Nanobody mutants against a Paraburkholderia CdiI immunity protein

The target is a CdiI immunity protein domain-containing protein from Paraburkholderia: MKNQSTYPELGHFFRAYLNQDYDLSGDTLAEVVECYKQGTPVDAHERVLSEIERFKGEHPDLDKAFDEAYGQDCSPDLWGHTTASLLMELKQILSE

The starting nanobody, numbered sequentially along its chain: EVQLLESGGGLVQPGGSLRLSCAASGRTESIYIMAWFRQAPGKERELVSEIRRRGNIFYADSVKGRFTISRDNSKNTLYLQMNSLKPEDTAVYYCNAVAKERGKLEPYWGQGTLVTVSS

Predicted structure:
């Protein structure tokens, strides 16, 4: 499916790191985000953080927007999260 | 471990073409995705294109219709065909892969190949 050009770094994160087509059974969300952080410069981390906030602020129906944009790549319930709690957890880990 | 080596960069005139190669070696069977990034002087590194193991492809808007990513699995080599090149395509192009080795998800980067588009 086509990704979102409006959120290019967030799209890359879900396609390349937190992707449900990967074998992540035994990885924590923190371990996946740490892989992203080790493989990308700090300014990319800042862009993902900014894009998460923009995504949350620009979409009143967060679950629907997330599913349309990233549902092929990531299902928050597989991580024990709602869409909102997943995005908040990602922000928290990325900000360390 | 995975090793990535880019080649094919060089000097080309606007409107010209180049093909970049990225040879992957090591434990390549564990690679989930390969990608091209680029970084122009004084700018942030940006994603150009990616191809997942299952064949899904993404292009940045700035290169759609001009660049084509492909992969030769028998040679473990990623390609980027760049047509209709413009001065703004001038950058160091980096090959990237994400793989899972020995139960650990790891990113890998090549050292880059310089593409210069100038008249």
């Amino acid at each position: 499916m086509k990704n979102q050009s409006t959120y290019p770094e967030l799209g890359h994160f879900f396609r390349a790191y937190l992707n449900q087509d990967y074998d992540l059974s035994g990885d924590t969300l923190a371990e996946v985000v740490e892989c992203y952080k080790q493989g990308t410069p700090v300014d990319a981390h800042e862009r993902v953080l900014s894009e998460i906030e923009r995504f949350k602020g620009e979409h009143p129906d967060l679950d629907k927007a997330f599913d349309e944009a990233y549902g092929q790549d990531c299902s928050p319930d597989l991580w024990g999260h709602t869409t909102a709690s997943l995005l908040m957890e990602l922000k928290q880990i990325l900000s360390e | 471990e995975v090793q990535l080596l880019e080649s094919g960069g060089g000097l080309v005139q606007p409107g010209g073409s180049l093909r970049l190669s990225c040879a992957a070696s090591g434990r390549t069977e564990s690679i989930y995705i390969m990608a091209w990034f680029r970084q122009a002087p004084g700018k942030e590194r940006e994603l150009v294109s990616e191809i997942r193991r299952r064949g899904n492809i993404f292009y940045a808007d700035s290169v759609k219709g001009r660049f084509t990513i492909s992969r030769d699995n028998s040679k473990n080599t990623l390609y980027l065909q760049m047509n209709s090149l413009k001065p703004e395509d001038t950058a160091v192009y980096y090959c990237n892969a994400v793989a899972k080795e020995r139960g650990k998800l790891e990113p890998y980067w090549g050292q880059g190949t310089l593409v210069t588009v100038s008249s």

All structures and binding effects here are computed, and none is measured.

Our read on K100I+L105P+P107A, made in CDR3 of the starting design, is a probable gain in affinity. Binder position 100 trades a salt bridge with target D27 and a hydrogen bond to the D23 backbone for packing on Y22. P105 exchanges target L24 for Y17 while keeping C35, and A107 retains only G39. Nonpolar contact with the tyrosines may help, though the whole pose also shifts. This mutant becomes the baseline.

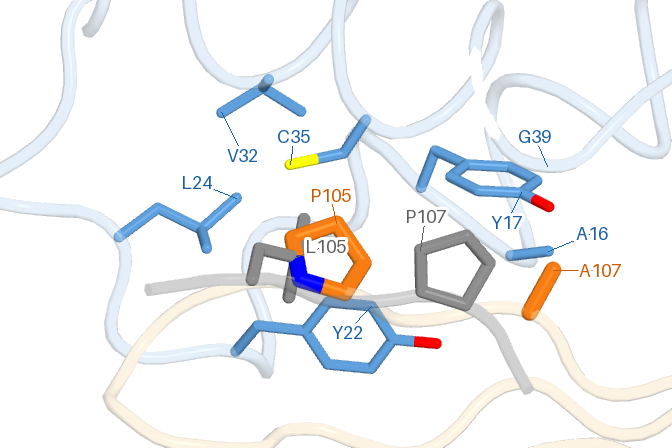
L105P and P107A near target Y17, C35 and G39, with old side chains gray, new ones orange and target residues blue. Throughout, dashed lines are the polar contacts of just the one model drawn; the text follows the consensus of the predictions, so the two can differ.

The R52Y+I100N+G103P mutant should bind far less avidly than the baseline. It has no reliable pose, so explanations rest on the old contacts. Tyrosine cannot replace the binder's R52 salt bridge to target D73, and asparagine offers a less hydrophobic surface to target Y22.

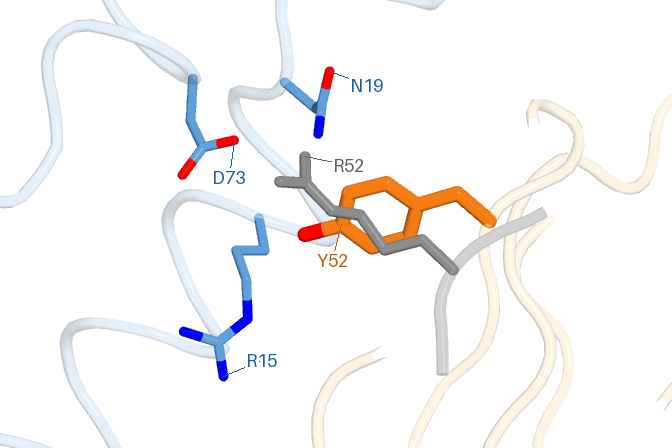
R52Y with target R15, N19 and D73.

Once Y32R+V98L+I100L is introduced, the predicted interaction weakens sharply, and the model cannot place the binder confidently. In the baseline, binder Y32 and I100 rest on target Y22, and V98 on target A16 and Y17. Even leucine changes the branching, which may matter in a close fit.

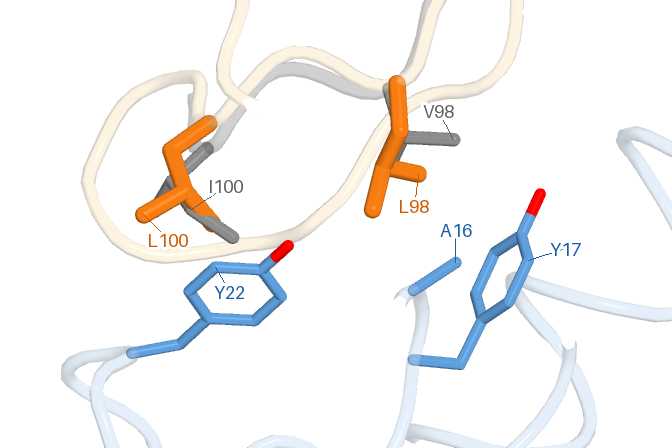
V98L and I100L with target A16, Y17 and Y22.

Per the model, Y32L+A35Y+V98F+I100L probably impairs recognition severely, leaving no dependable pose. Aromatic rings replace binder A35, which only grazes target H12, and V98, which sits against target A16 and Y17. Crowding is plausible, but both of the binder's contacts with target Y22 change too.

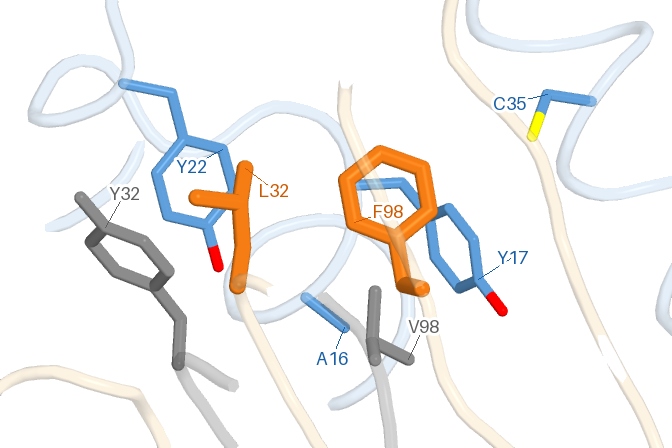
V98F and Y32L with target A16, Y17 and Y22.

With I100L+G103H+A107W, the predicted hold is much looser and the pose uncertain. Binder A107 lies against target G39, where tryptophan may not fit, and G103 only brushes the target's D23 loop. I100L recurs in these heavy losses but is never tested alone.

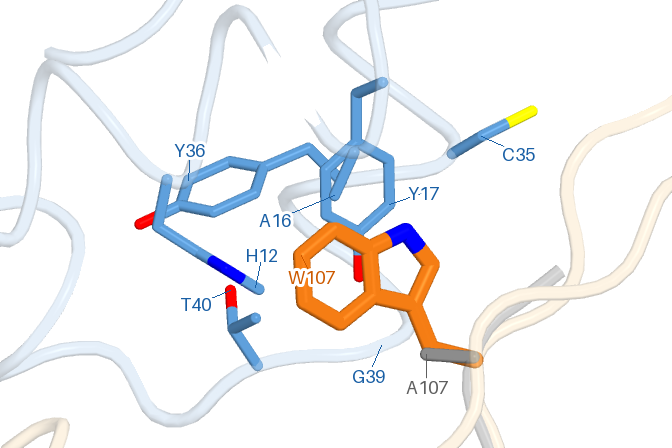
A107W laid onto the baseline pose, near target C35, Y36 and G39.

For Y32F+E50V+F58Y, we expect a large loss in affinity, with no convincing pose. The aromatic swaps are conservative, at binder positions facing target Y22 and R15. The likelier cause is E50V in CDR2, since valine can form neither glutamate's hydrogen bond to target H12 nor its salt bridge to R15.

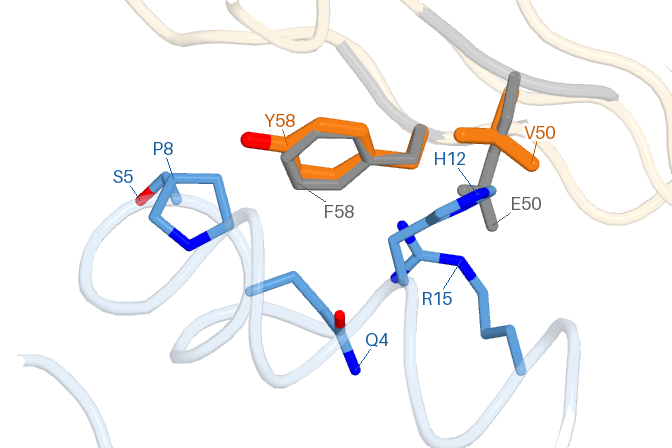
F58Y and E50V with target P8, H12 and R15.

The E50H+F58H mutant should bind much more weakly than the baseline, and its placement is unresolved. Histidine removes the negative charge facing target R15. It also puts a smaller, more polar ring where binder F58 covers target Q4, S5, P8 and R15. Either could be costly.

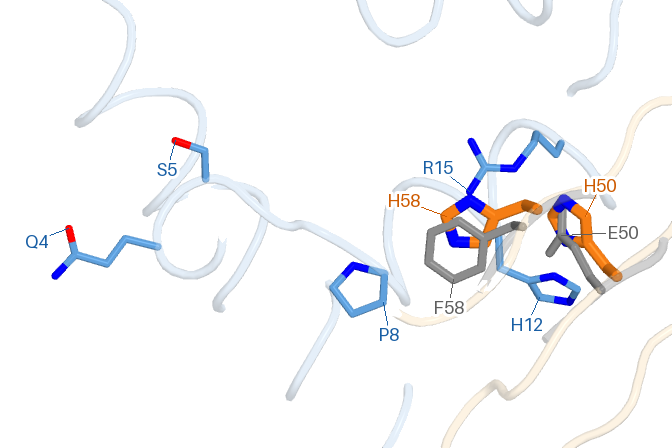
F58H and E50H with target S5, P8, H12 and R15.

Once K104L+E106I enters CDR3, the modelled interaction strengthens. Binder K104 forms salt bridges with target D27 and E31 and touches C35, whereas leucine simply packs against all three. Position 106 goes from no stable contact to a faint one with target C35. Nonpolar packing may be worth more here than exposed salt bridges, though the mutations are not separated. Both join the baseline.

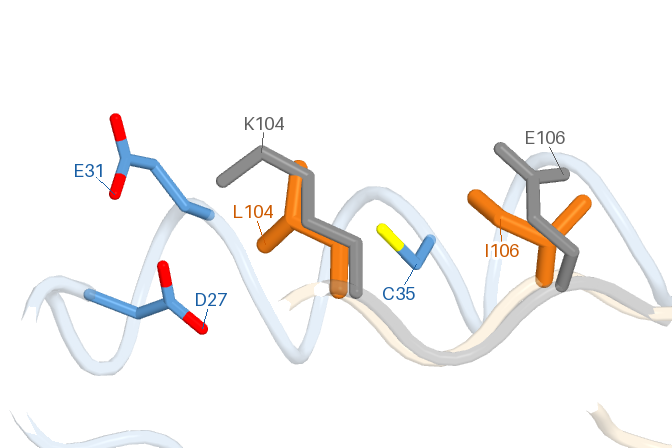
K104L and E106I with target D27, E31 and C35.

According to the model, F58L+I100Y+G103V+P105Q probably damages recognition badly, and no trustworthy pose emerges. Glutamine puts a flexible polar group where binder P105 meets the largely nonpolar target patch of Y17, V32 and C35. The binder also loses its ring beside target R15 and gains bulk beside Y22, so the cause is unclear.

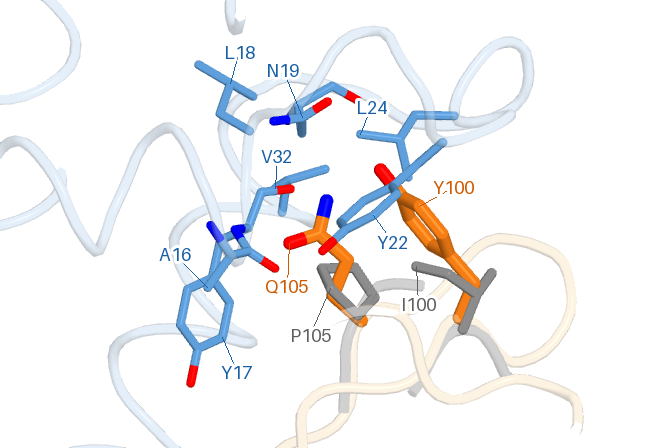
P105Q and I100Y laid onto the baseline pose, near target Y17, Y22 and V32.

With Y32N+R52S+R54K+G103K, the predicted hold is tighter. Binder K103 makes a salt bridge to target D23 and a hydrogen bond to S25, where glycine hardly made contact. K54 turns a marginal contact with target D21 into a salt bridge, and N32 still rests on target Y22. S52 gives up arginine's bonds to target N19, D21 and D73. The lysines plausibly compensate by complementing this acidic loop. All four mutations carry forward into the baseline.

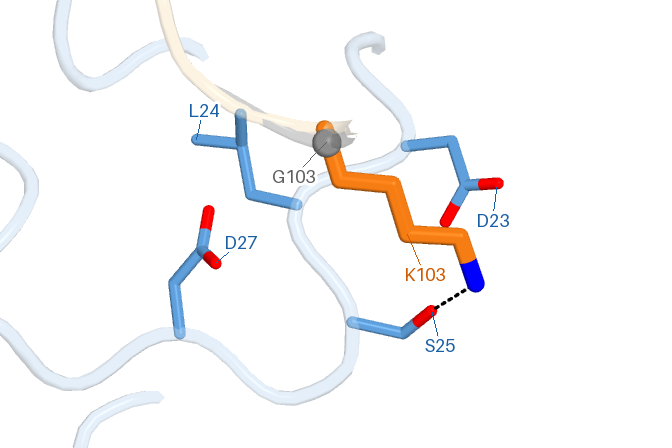
G103K with target D23, L24, S25 and D27.

Our read on N32M+F58R+V98R is a probable steep loss in affinity, with no credible pose. One arginine replaces binder F58 beside target R15, inviting repulsion. The other brings a long, charged side chain to the valine site on target A16 and Y17. The effect of M32, facing target Y22, cannot be separated.

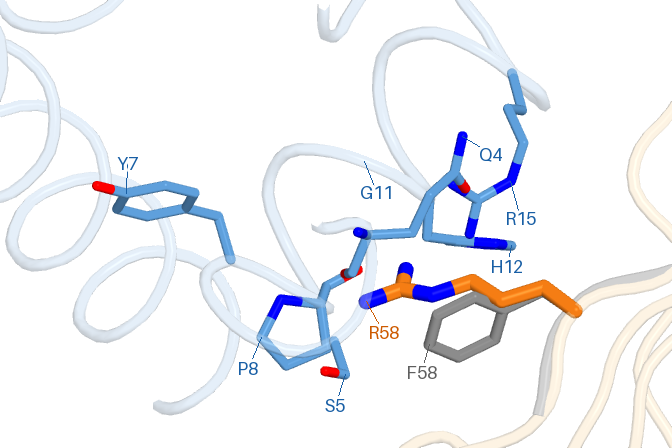
F58R laid onto the baseline pose, near target P8, H12 and R15.

The I33V+F58Y+N96T mutant should bind about as well as the baseline. Binder V33 keeps target A16 but loses R15, Y58 keeps all of phenylalanine's partners except target P8, and T96 drops a faint contact with target H12. Tyrosine thus looks acceptable at 58, which points further toward E50V in the earlier mutant containing F58Y. The baseline stays.

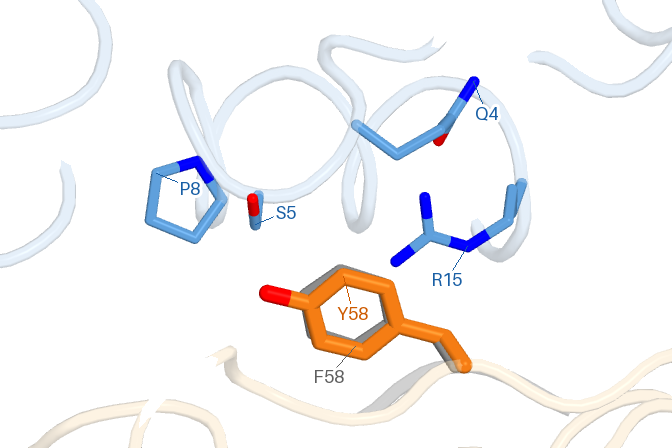
F58Y with target Q4, S5, P8 and R15.

Once K54E+F58P+L104M+A107M is introduced, the computed interaction weakens greatly and the pose becomes unreliable. Binder E54 would face the like charge of target D21, and proline removes the ring covering target R15. The methionines also alter the packing on target C35 and G39.

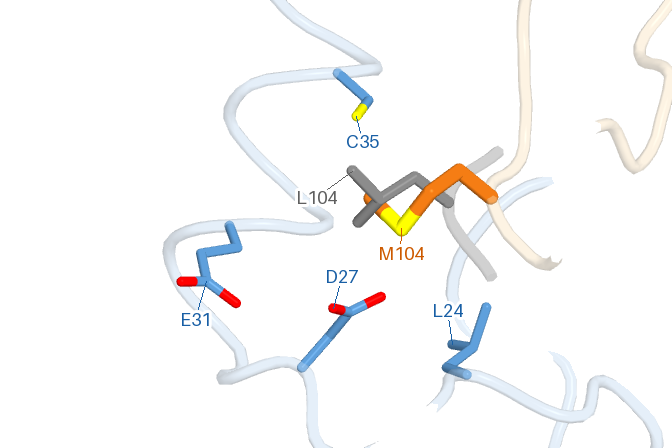
L104M with target L24, D27, E31 and C35.

Per the model, E50Q+V98N+L104V+P105Y probably impairs recognition heavily, with no settled pose. Glutamine keeps the shape of binder E50 but lacks the charge that pairs with target R15. The other mutations make position 98 polar, 104 shorter and 105 bulkier, all along the target's Y17 and C35 patch.

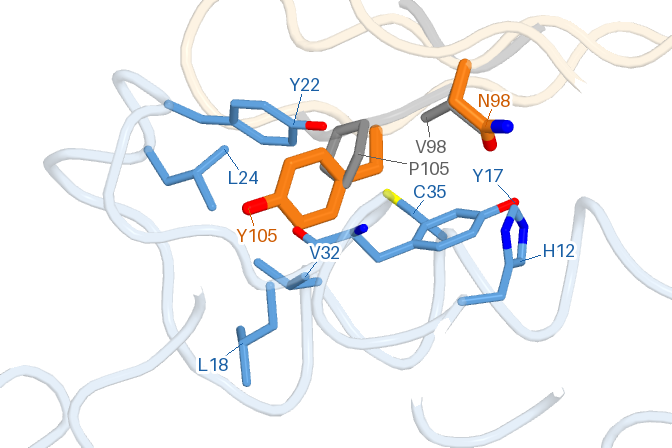
P105Y and V98N laid onto the baseline pose, near target Y17, V32 and C35.

With N32G+I100D+L104I, the predicted hold is looser. Binder G32 nearly loses target Y22, and I104 only skims the D27 and C35 that leucine packs against. D100 still touches target Y22 and adds a hydrogen bond to the D23 backbone, but binder K103 loses its bond to target S25. Thinner packing and extra negative charge beside an acidic loop may both contribute.

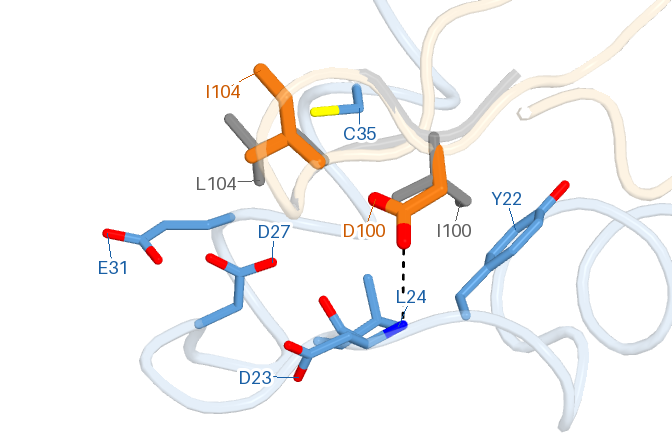
I100D and L104I with target Y22, D23, D27 and C35.

For V98M+L104R+P105Y, we expect a large drop in affinity, and the model finds no firm placement. All three binder positions grow where the baseline already packs on target A16, Y17, V32 and C35. Overfilling is a reasonable guess, and could outweigh any attraction between the new arginine and target D27.

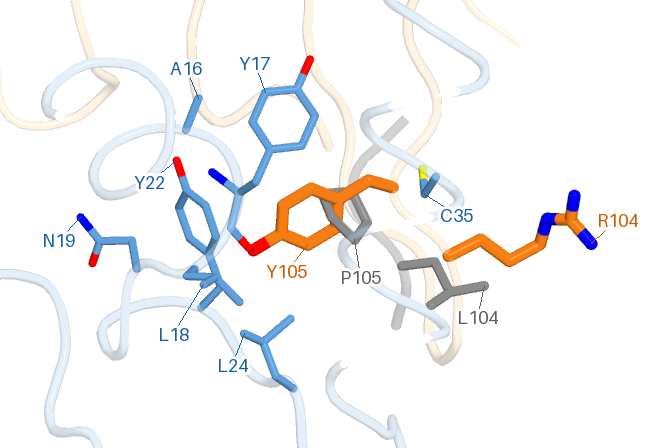
P105Y and L104R laid onto the baseline pose, near target Y17, L24 and C35.

The I33E+E50Y+F58S+L104F mutant should bind far less avidly than the baseline. Binder Y50 packs on target H12 and R15 and hydrogen-bonds to R15, but the salt bridge is gone. S58 loses all of phenylalanine's steady contacts, while E33 and F104 keep their predecessors' partners. The losses around target R15 are the likeliest explanation.

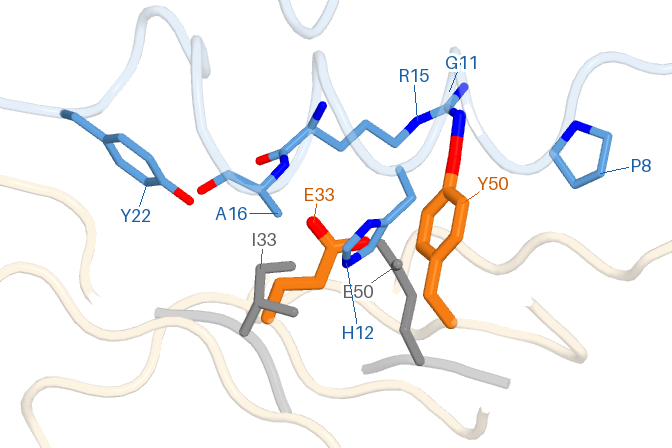
I33E and E50Y with target H12, R15 and A16.

Once K103Y+L104R+P105M is introduced, the predicted interaction weakens. Binder Y103 still touches target D23 but loses the salt bridge and the hydrogen bond to S25. R104 keeps only target C35 and forms no salt bridge with D27. M105 adds target Y22 and L24 to proline's partners, evidently without offsetting the losses.

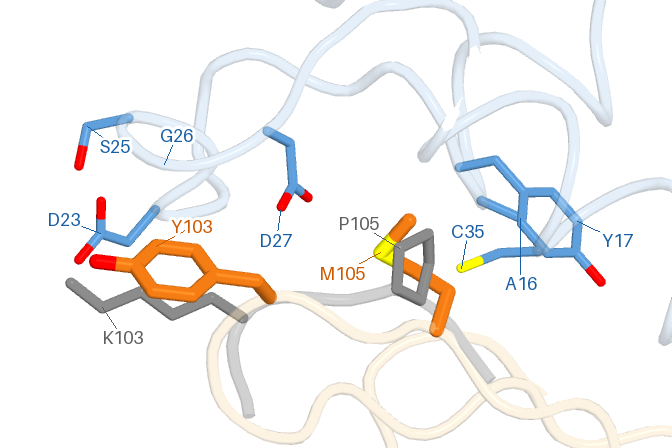
P105M and K103Y with target Y17, D23, S25 and C35.

The best design is therefore the standing baseline, Y32N+R52S+R54K+K100I+G103K+K104L+L105P+E106I+P107A. It is predicted to bind far better than the start, with moderate confidence in the modelled interface.

Its sequence is: EVQLLESGGGLVQPGGSLRLSCAASGRTESINIMAWFRQAPGKERELVSEISRKGNIFYADSVKGRFTISRDNSKNTLYLQMNSLKPEDTAVYYCNAVAIERKLPIAYWGQGTLVTVSS

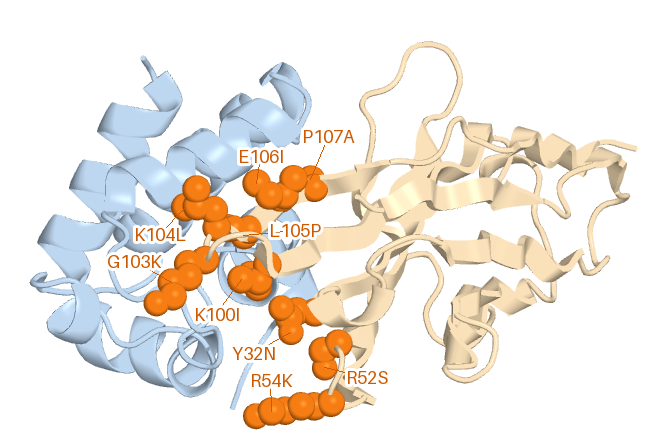
The final complex, with the target pale blue, the binder pale orange and side chains that differ from the start as orange spheres.

With the caveat that mutations are only tested in groups, the predictions favor a compact nonpolar CDR3 face: V98 on target A16 and Y17, I100 on Y22, L104 and P105 around C35, and a small A107 on G39. They favor lysines at binder positions 54 and 103 for target D21 and D23. Around target R15, they favor E50 for its charge and phenylalanine or tyrosine at 58. Binder I33 adds packing on target R15 and A16, while framework F37 and L47 cover target H12.

The predictions argue against neutralizing binder E50, removing the six-membered ring at 58, placing acidic side chains beside the target's D21 to D27 stretch, and enlarging binder positions 98, 105 or 107.